The target is a nucleotide-binding universal stress protein of the UspA family from Negativicoccus succinicivorans, possibly a single domain of it. The site spans an exposed strand, the helices beside it and nearby loops, mixing hydrophobic patches with charged side chains.

Target sequence: MRYQTILVALDGSDHAQLALEAAVTLAEKFGSRLILTHIMDIQYFTTAWFEPPRTRSEADDRVDYKPDTEAKLKETTDYQREFGRRILATAKDHVPAGIDYEIAYTVGSPREDLLKMADTYKADLIVMGSRGMGTLASMLVGSVSSYVVQHAEVPVLVIKQ

The starting binder has 63 residues, with an N-terminal loop leading into two helices.

Starting sequence: SIFTFKDFDAVFRYFLKMIRKIIKELIKEAKNEDIREFLIEMLKIVEKEIKKLDFEFEEEKIQ

The predicted pose of the binder on its target:
Amino acid sequence: MRYQTILVALDGSDHAQLALEAAVTLAEKFGSRLILTHIMDIQYFTTAWFEPPRTRSEADDRVDYKPDTEAKLKETTDYQREFGRRILATAKDHVPAGIDYEIAYTVGSPREDLLKMADTYKADLIVMGSRGMGTLASMLVGSVSSYVVQHAEVPVLVIKQ
Amino acid sequence: SIFTFKDFDAVFRYFLKMIRKIIKELIKEAKNEDIREFLIEMLKIVEKEIKKLDFEFEEEKIQ
């Protein structure tokens, strides 16, 4: 088994950046090519749009804050476009010349679809951070990395630091 | 197999179309009129963004 095709899961988090650095180091030693991936998580993106008001009497408890709602959705949309474009553009700037790489975006569920991407690209190693852009689980391994470790049919390197 | 895209604007356009489909289904199932009105406003905004991206995509092809 030689790590010839390494799938790197990127979401803009510090842990994903550490994972990229590890993957680059491995690619330098094994002559691997990298698949730099980002999965647009539908649930993460829609959370800010569908979160109900915390109280019914607060902030006019109306769903149609038309100027504020439209501005918020546009702002969120513009941010996600720019953020998503920058994730892999920034990541490729950290890949040294001489390392072959490919960029791959998709939409879906990171838990299942990262595994499907690994199969699609014939990856023989998955490299990812222990946690993504999620909140709260300060010292715990995130649900995506836990799921991938349990279900992957190839080695998984999870970067905690 | 899974669809992948090399260009972020392409995948973002696809994402918005999936969101549009979800919003339409939620509108059909909404029991609360305030929630339905909110979803209708979200649908209008998402449609506007899809049209903007469709227009940008067509301009890029012409060049």

The binder's loop runs along the target strand at Y105 and T106, helix 1 covers target M40, I42 and V107, and helix 2 lies against the target helix bearing L73 and R81. Every structure and binding outcome here comes from computation, and none from measurement. In each step, a script applies one or more changes to the running best.

## Step 1: I2E+E41P+E56D

Binder I2 rests on target D113, K116 and M117, binder E41 has no steady partner, and binder E56 forms a salt bridge with target R81. The predicted effect of I2E+E41P+E56D is highly unfavorable for binding. No reliable pose emerges. Proline within helix 2 and a negative charge near target D113 are both plausible causes, but the step cannot separate them.

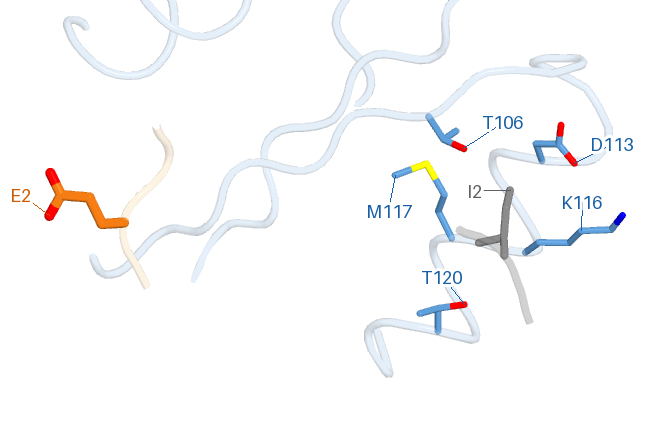
I2E laid onto the earlier design's pose near target D113, K116 and M117, with the old side chain gray, the new one orange and target residues blue. In every panel, a dashed line is a polar contact in that particular model; the text goes by what most predictions agree on, which may be fewer bonds.

## Step 2: F12V+L26I+F38N

Binder F12 packs against target M40, T77, Q80 and R81, while binder L26 touches target F50 and binder F38 touches target T69. Should the binder carry F12V+L26I+F38N, its affinity is expected to fall. V12 no longer reaches target M40, I26 shifts to target V63, and N38 hydrogen-bonds to target D64. The new bond may not repay the loss of two aromatic rings.

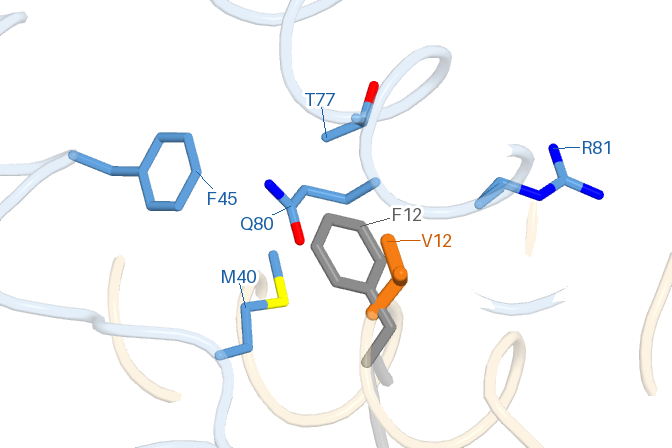
F12V with target M40, T77, Q80 and R81.

## Step 3: L26R

Binder L26, in helix 1, leans on target F50. With L26R, the modelled complex seems more tightly bound, and this becomes the running best. Yet R26 only grazes target F50, and binder M42 loses touch with target L73. A repulsion between binder K52 and target R81 also disappears, but the contacts offer no clear explanation for the gain.

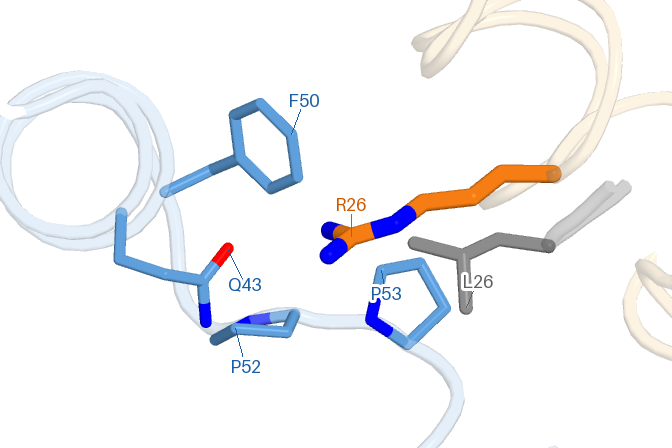
L26R beside target F50, P52 and P53.

## Step 4: D7V

Binder D7, just before helix 1, only brushes target Y105. If D7V is engineered into this binder, the target is predicted to find it a far looser partner. The model cannot place the binder with confidence. So faint a contact does not explain this. Aspartate often caps the start of a helix, so the cost may lie in the binder's own shape.

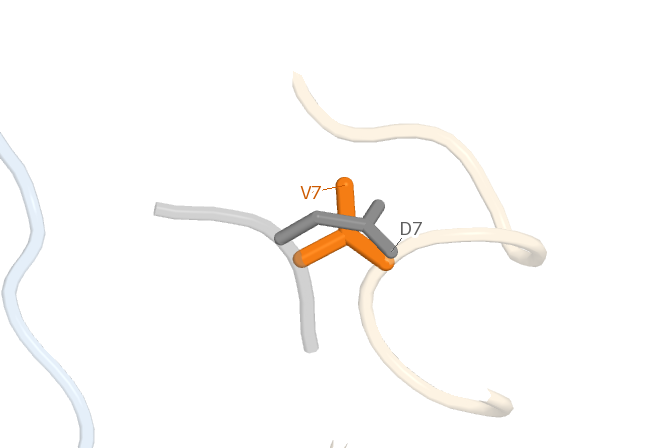
D7V, with no target residue close enough to be drawn.

## Step 5: T4Y+F5W+F12T+F38M

Binder T4 touches target M117 and hydrogen-bonds to target Y121, and binder F5 pairs backbones with target Y105. Binder F12 sits between target M40 and R81, and binder F38 meets target F50 and Y65. Relative to the running best, T4Y+F5W+F12T+F38M makes the predicted interaction much weaker. No dependable pose remains, perhaps because the loop gains bulk while both helices lose a ring.

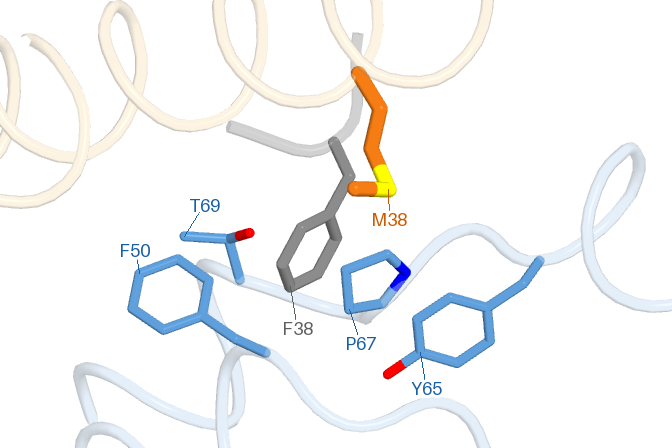
F38M near target F50, Y65 and T69.

## Step 6: I2F+F5N+D7E+F12W

Binder I2 lies on the target patch around M117, binder F5 and D7 adjoin target Y105, and binder F12 contacts target M40, T77, Q80 and R81. With I2F+F5N+D7E+F12W, the computed affinity falls sharply. The binding mode is uncertain. Tryptophan could crowd position 12 and asparagine could weaken packing at position 5, though neither is tested alone.

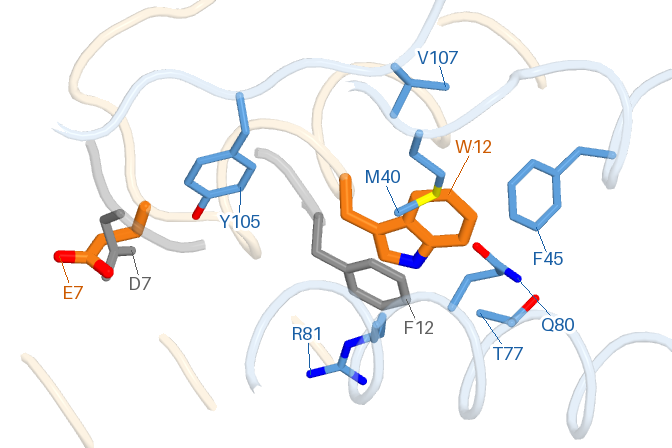
F12W and D7E with target M40, T77, R81 and Y105.

## Step 7: F8M+D9E+F12Y+Y14M

In helix 1, binder F8 and F12 share target M40, Q80 and R81, binder D9 pairs with target R85, and binder Y14 covers target V107. For F8M+D9E+F12Y+Y14M, the predicted effect on binding is strongly unfavorable. The model settles on no trustworthy pose. These fairly conservative changes all fall on one interface helix, where small misfits may add up.

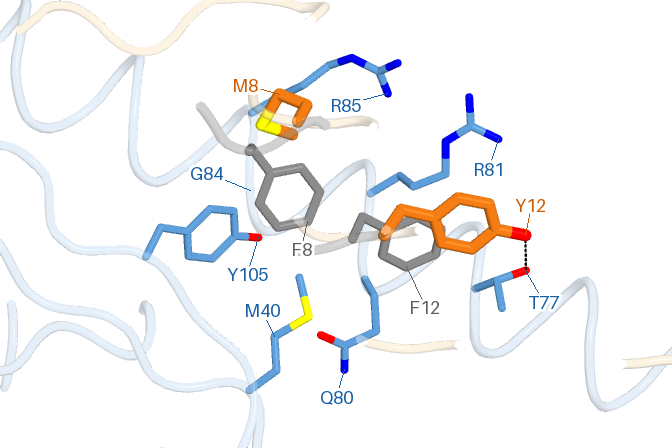
F8M and F12Y among target M40, Q80, R81 and Y105.

## Step 8: T4F+D9W+Y14W

Binder T4 hydrogen-bonds to target Y121, binder D9 bridges to target R85, and binder Y14 rests on target V107. Should the binder carry T4F+D9W+Y14W, its affinity is predicted to drop steeply. There is no credible pose to inspect. The new rings can keep neither threonine's hydrogen bond nor aspartate's salt bridge, and they may be too large.

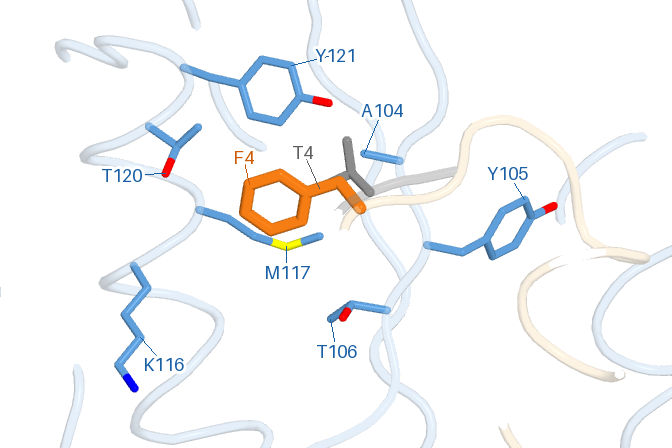
T4F near target A104, M117, T120 and Y121.

## Step 9: V11L

Binder V11 faces the target strand at Y105 and T106. With V11L, the modelled complex seems far more loosely bound. L11 keeps these partners and adds target V107, while binder K6 gains a salt bridge with target E102. The contacts do not account for the loss. Leucine may sit awkwardly against the strand, and extra contacts need not mean a better fit.

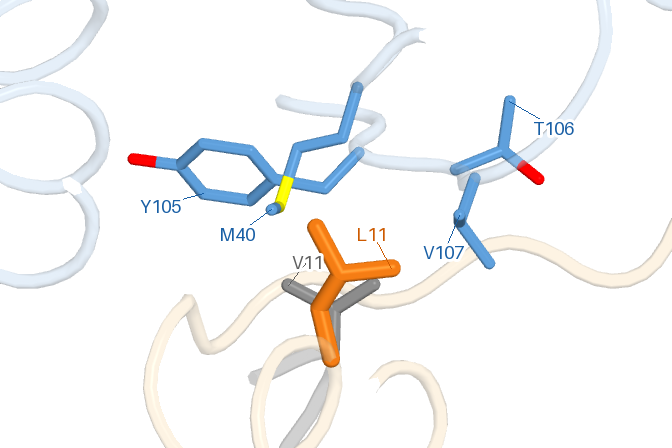
V11L against target M40, Y105, T106 and V107.

## Step 10: K6S+F8L+R26G+L53Y

Binder F8 is well packed between target M40, R81 and Y105. Binder K6, R26 and L53 make only light contact, near target E102, F50 and R81 respectively. If K6S+F8L+R26G+L53Y is introduced, the target is expected to find the binder a much looser partner. Its placement becomes unreliable. Glycine removes the arginine from step 3 and may destabilize helix 1, but any of the changes could contribute.

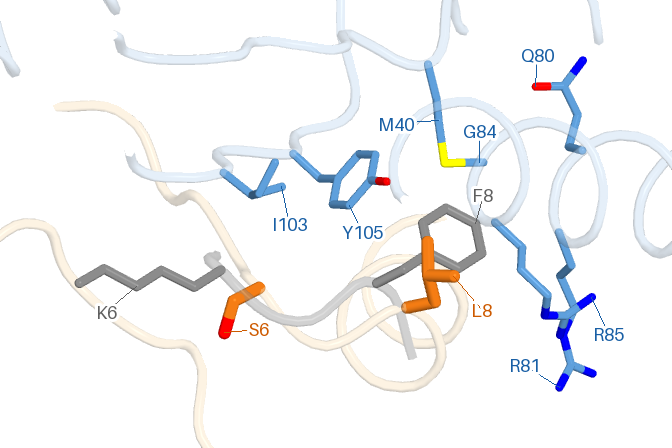
F8L and K6S near target M40, R81, I103 and Y105.

## Step 11: T4I+F8P+D34K

Binder T4 touches target M117 and Y121, binder F8 contacts target M40, Q80, R81, G84 and Y105, and binder D34 has no lasting partner. Relative to the running best, T4I+F8P+D34K makes the predicted interaction stronger, and all three changes are carried forward.

I4 gives up the hydrogen bond to target Y121 but extends its packing to target A104 and T120. P8 sits against target G84, R85, L88 and Y105, and K34 skims target R62. Isoleucine plausibly suits its largely nonpolar patch, and proline is often comfortable at the start of a helix. The credit belongs to the set.

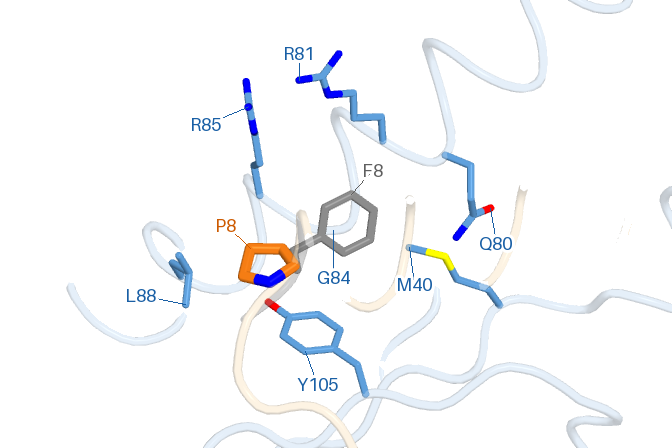
F8P with target G84, R85, L88 and Y105.

## Step 12: D7V+I22M+E37T

Binder D7 grazes target Y105, binder I22 packs against target I42 and T46, and binder E37 has no regular contact. With D7V+I22M+E37T, the predicted affinity falls. The contacts at all three positions are essentially unchanged and leave the loss unexplained. D7V is again a suspect, although here the pose survives and the penalty is milder than in step 4.

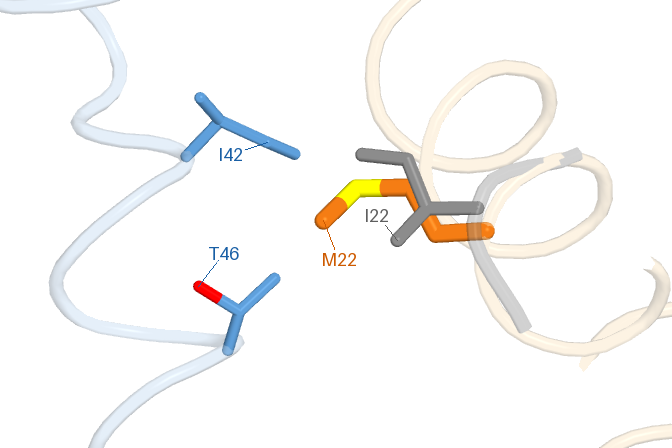
I22M beside target I42 and T46.

## Step 13: I4V

Binder I4 nestles among target A104, M117, T120 and Y121. The computed effect of I4V is roughly neutral for binding, and the running best keeps isoleucine. V4 loses target T120 but holds the rest, while binder I35 picks up target P53. Either branched hydrophobic side chain appears adequate here.

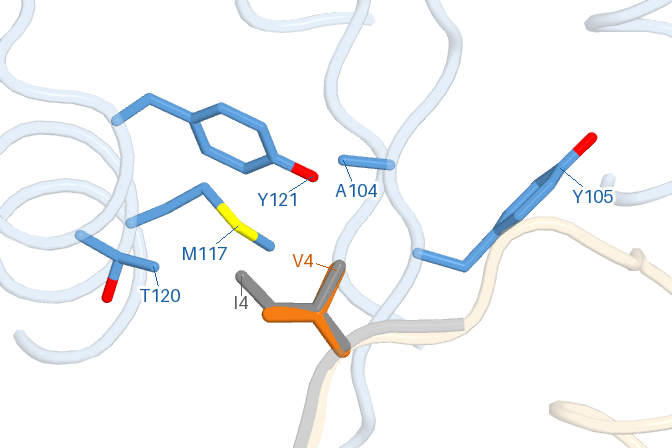
I4V among target A104, M117, T120 and Y121.

## Step 14: V11T+Y14F+K34M

Binder V11 now touches target M40, Y105 and T106, binder Y14 covers target V107, and binder K34 brushes target R62. Should the binder carry V11T+Y14F+K34M, its modelled affinity declines. T11 and F14 keep the same partners, and M34 has no steady one. The contacts reveal little, though burying threonine's hydroxyl beside target M40 could be costly.

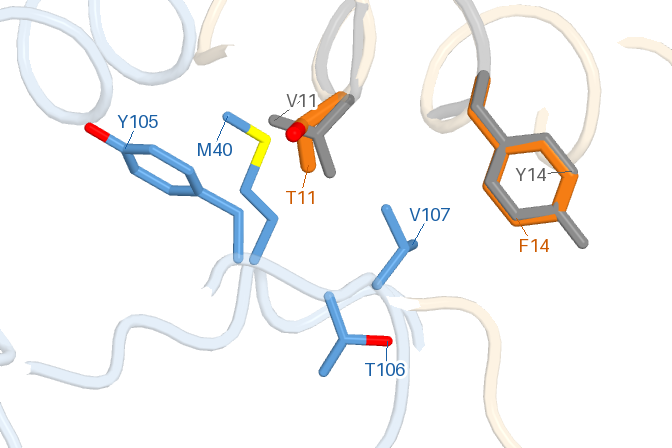
V11T and Y14F with target M40, Y105, T106 and V107.

## Step 15: F3P+D7E+V11R+E56K

Binder F3 makes a backbone hydrogen bond to target T106, binder D7 and V11 border target Y105, and binder E56 pairs with target R81. With F3P+D7E+V11R+E56K, the predicted complex seems more loosely bound. P3 and E7 preserve their contacts, and R11 adds hydrogen bonds to target H38 and T106, but K56 loses the salt bridge. That loss, or the cost of burying arginine, may outweigh the new bonds.

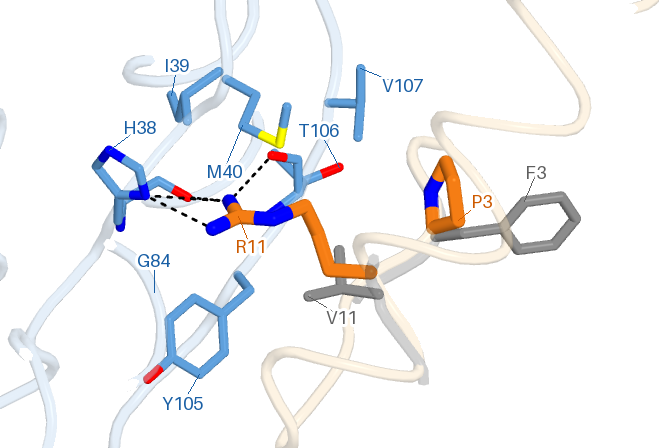
V11R and F3P near target H38, M40, Y105 and T106.

## Step 16: F5R

Binder F5 both pairs backbones with target Y105 and packs against it. If F5R is engineered into the binder, the target is predicted to find it a looser partner. R5 keeps the backbone bond but loses the packing, and binder I2, I4 and P8 each shed a contact. A new salt bridge from binder K48 to target E70 does not compensate. The ring probably helps seat the whole loop.

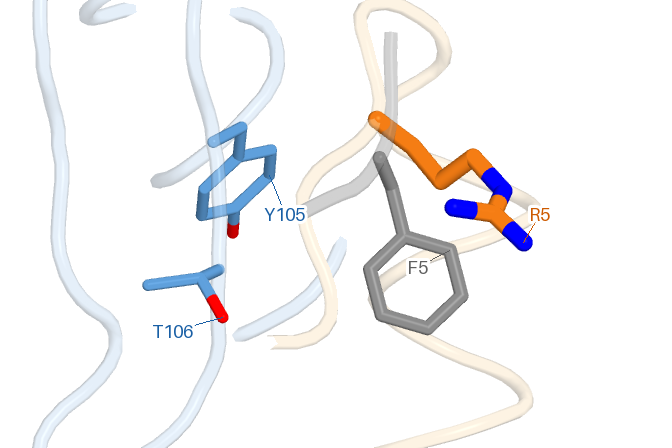
F5R beside target Y105 and T106.

## Step 17: I2M+I35Y+E41R

Binder I2 touches target K116 and M117, binder I35 touches target P52, and binder E41 lacks a steady partner. Relative to the running best, I2M+I35Y+E41R makes the computed interaction stronger, and the set is kept.

M2 also reaches target T106 and D113. Y35 spreads over target E51, P52, P53 and Y65 and hydrogen-bonds to the backbone of target F50, as binder R26 now does too. R41 forms a salt bridge with target E70 and a hydrogen bond to the backbone of target Y65. Matching a target acid and engaging exposed loop backbone are likely benefits, though no change is isolated.

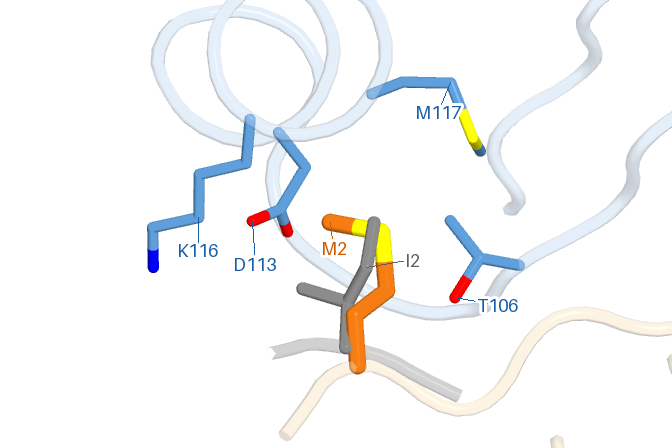
I2M with target T106, D113, K116 and M117.

## Step 18: V11A+F15Y+I45V+K52E

Binder V11 contacts target M40, Y105 and T106, and binder F15 contacts target M40, I42, F45, Q80 and V107. Binder I45 rests on target E70 and L73, and binder K52 lies near the like charge of target K74. With V11A+F15Y+I45V+K52E, the predicted affinity rises, giving a new running best.

A11 lets go of target T106, Y15 adds target T77, V45 keeps its partners, and E52 has no steady contact. Binder E49 gains a hydrogen bond to target T77, while binder F12 loses target M40. Relieved repulsion and a resettled helix 1 could both contribute.

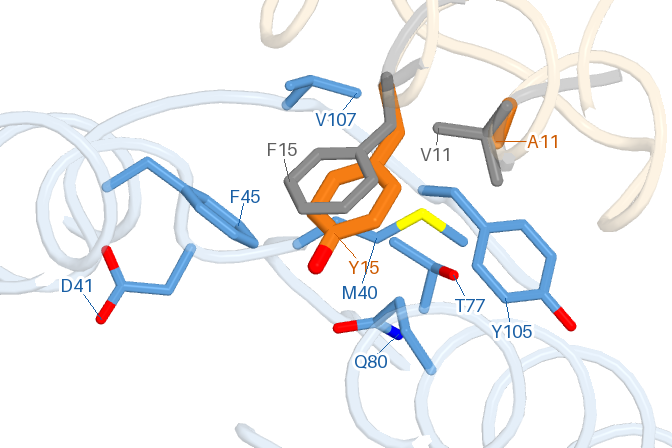
F15Y and V11A with target M40, F45, T77, Y105 and V107.

## What this target wants

The best design overall is that of step 18, combining the changes from steps 3, 11, 17 and 18. Its modelled interface is confident, and it is predicted to bind far better than the start.

Final sequence: SMFIFKDPDAAFRYYLKMIRKIIKERIKEAKNEKYREFLIRMLKVVEKEIKELDFEFEEEKIQ

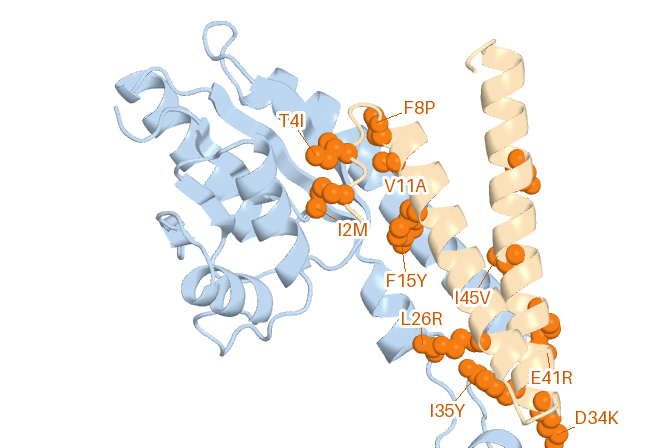
The final complex, with the target pale blue, the binder pale orange and side chains that differ from the start as orange spheres.

The predictions favor a binder loop that hydrogen-bonds through its backbone to target Y105 and T106, with phenylalanine at position 5, methionine at 2, and isoleucine or valine at 4 against target M117. In helix 1, they favor proline at 8, a small nonpolar residue at 11, and aromatics at 12, 14 and 15 across target M40, T77, Q80 and V107. Hydrophobic binder residues at 19, 22, 38 and 42 surround target F50.

Around this core, the favored design has R26 and Y35 bonding to the backbone of target F50, R41 facing target E70, and acids at 9 and 56 facing target R81 and R85. Many of these preferences rest on grouped changes and remain tentative.

The clearest changes to avoid, each predicted to weaken binding alone, are D7V, V11L and F5R. Grouped changes also caution against large rings at binder position 4, replacing F12, reversing the charge at 56, and placing proline or glycine within a helix.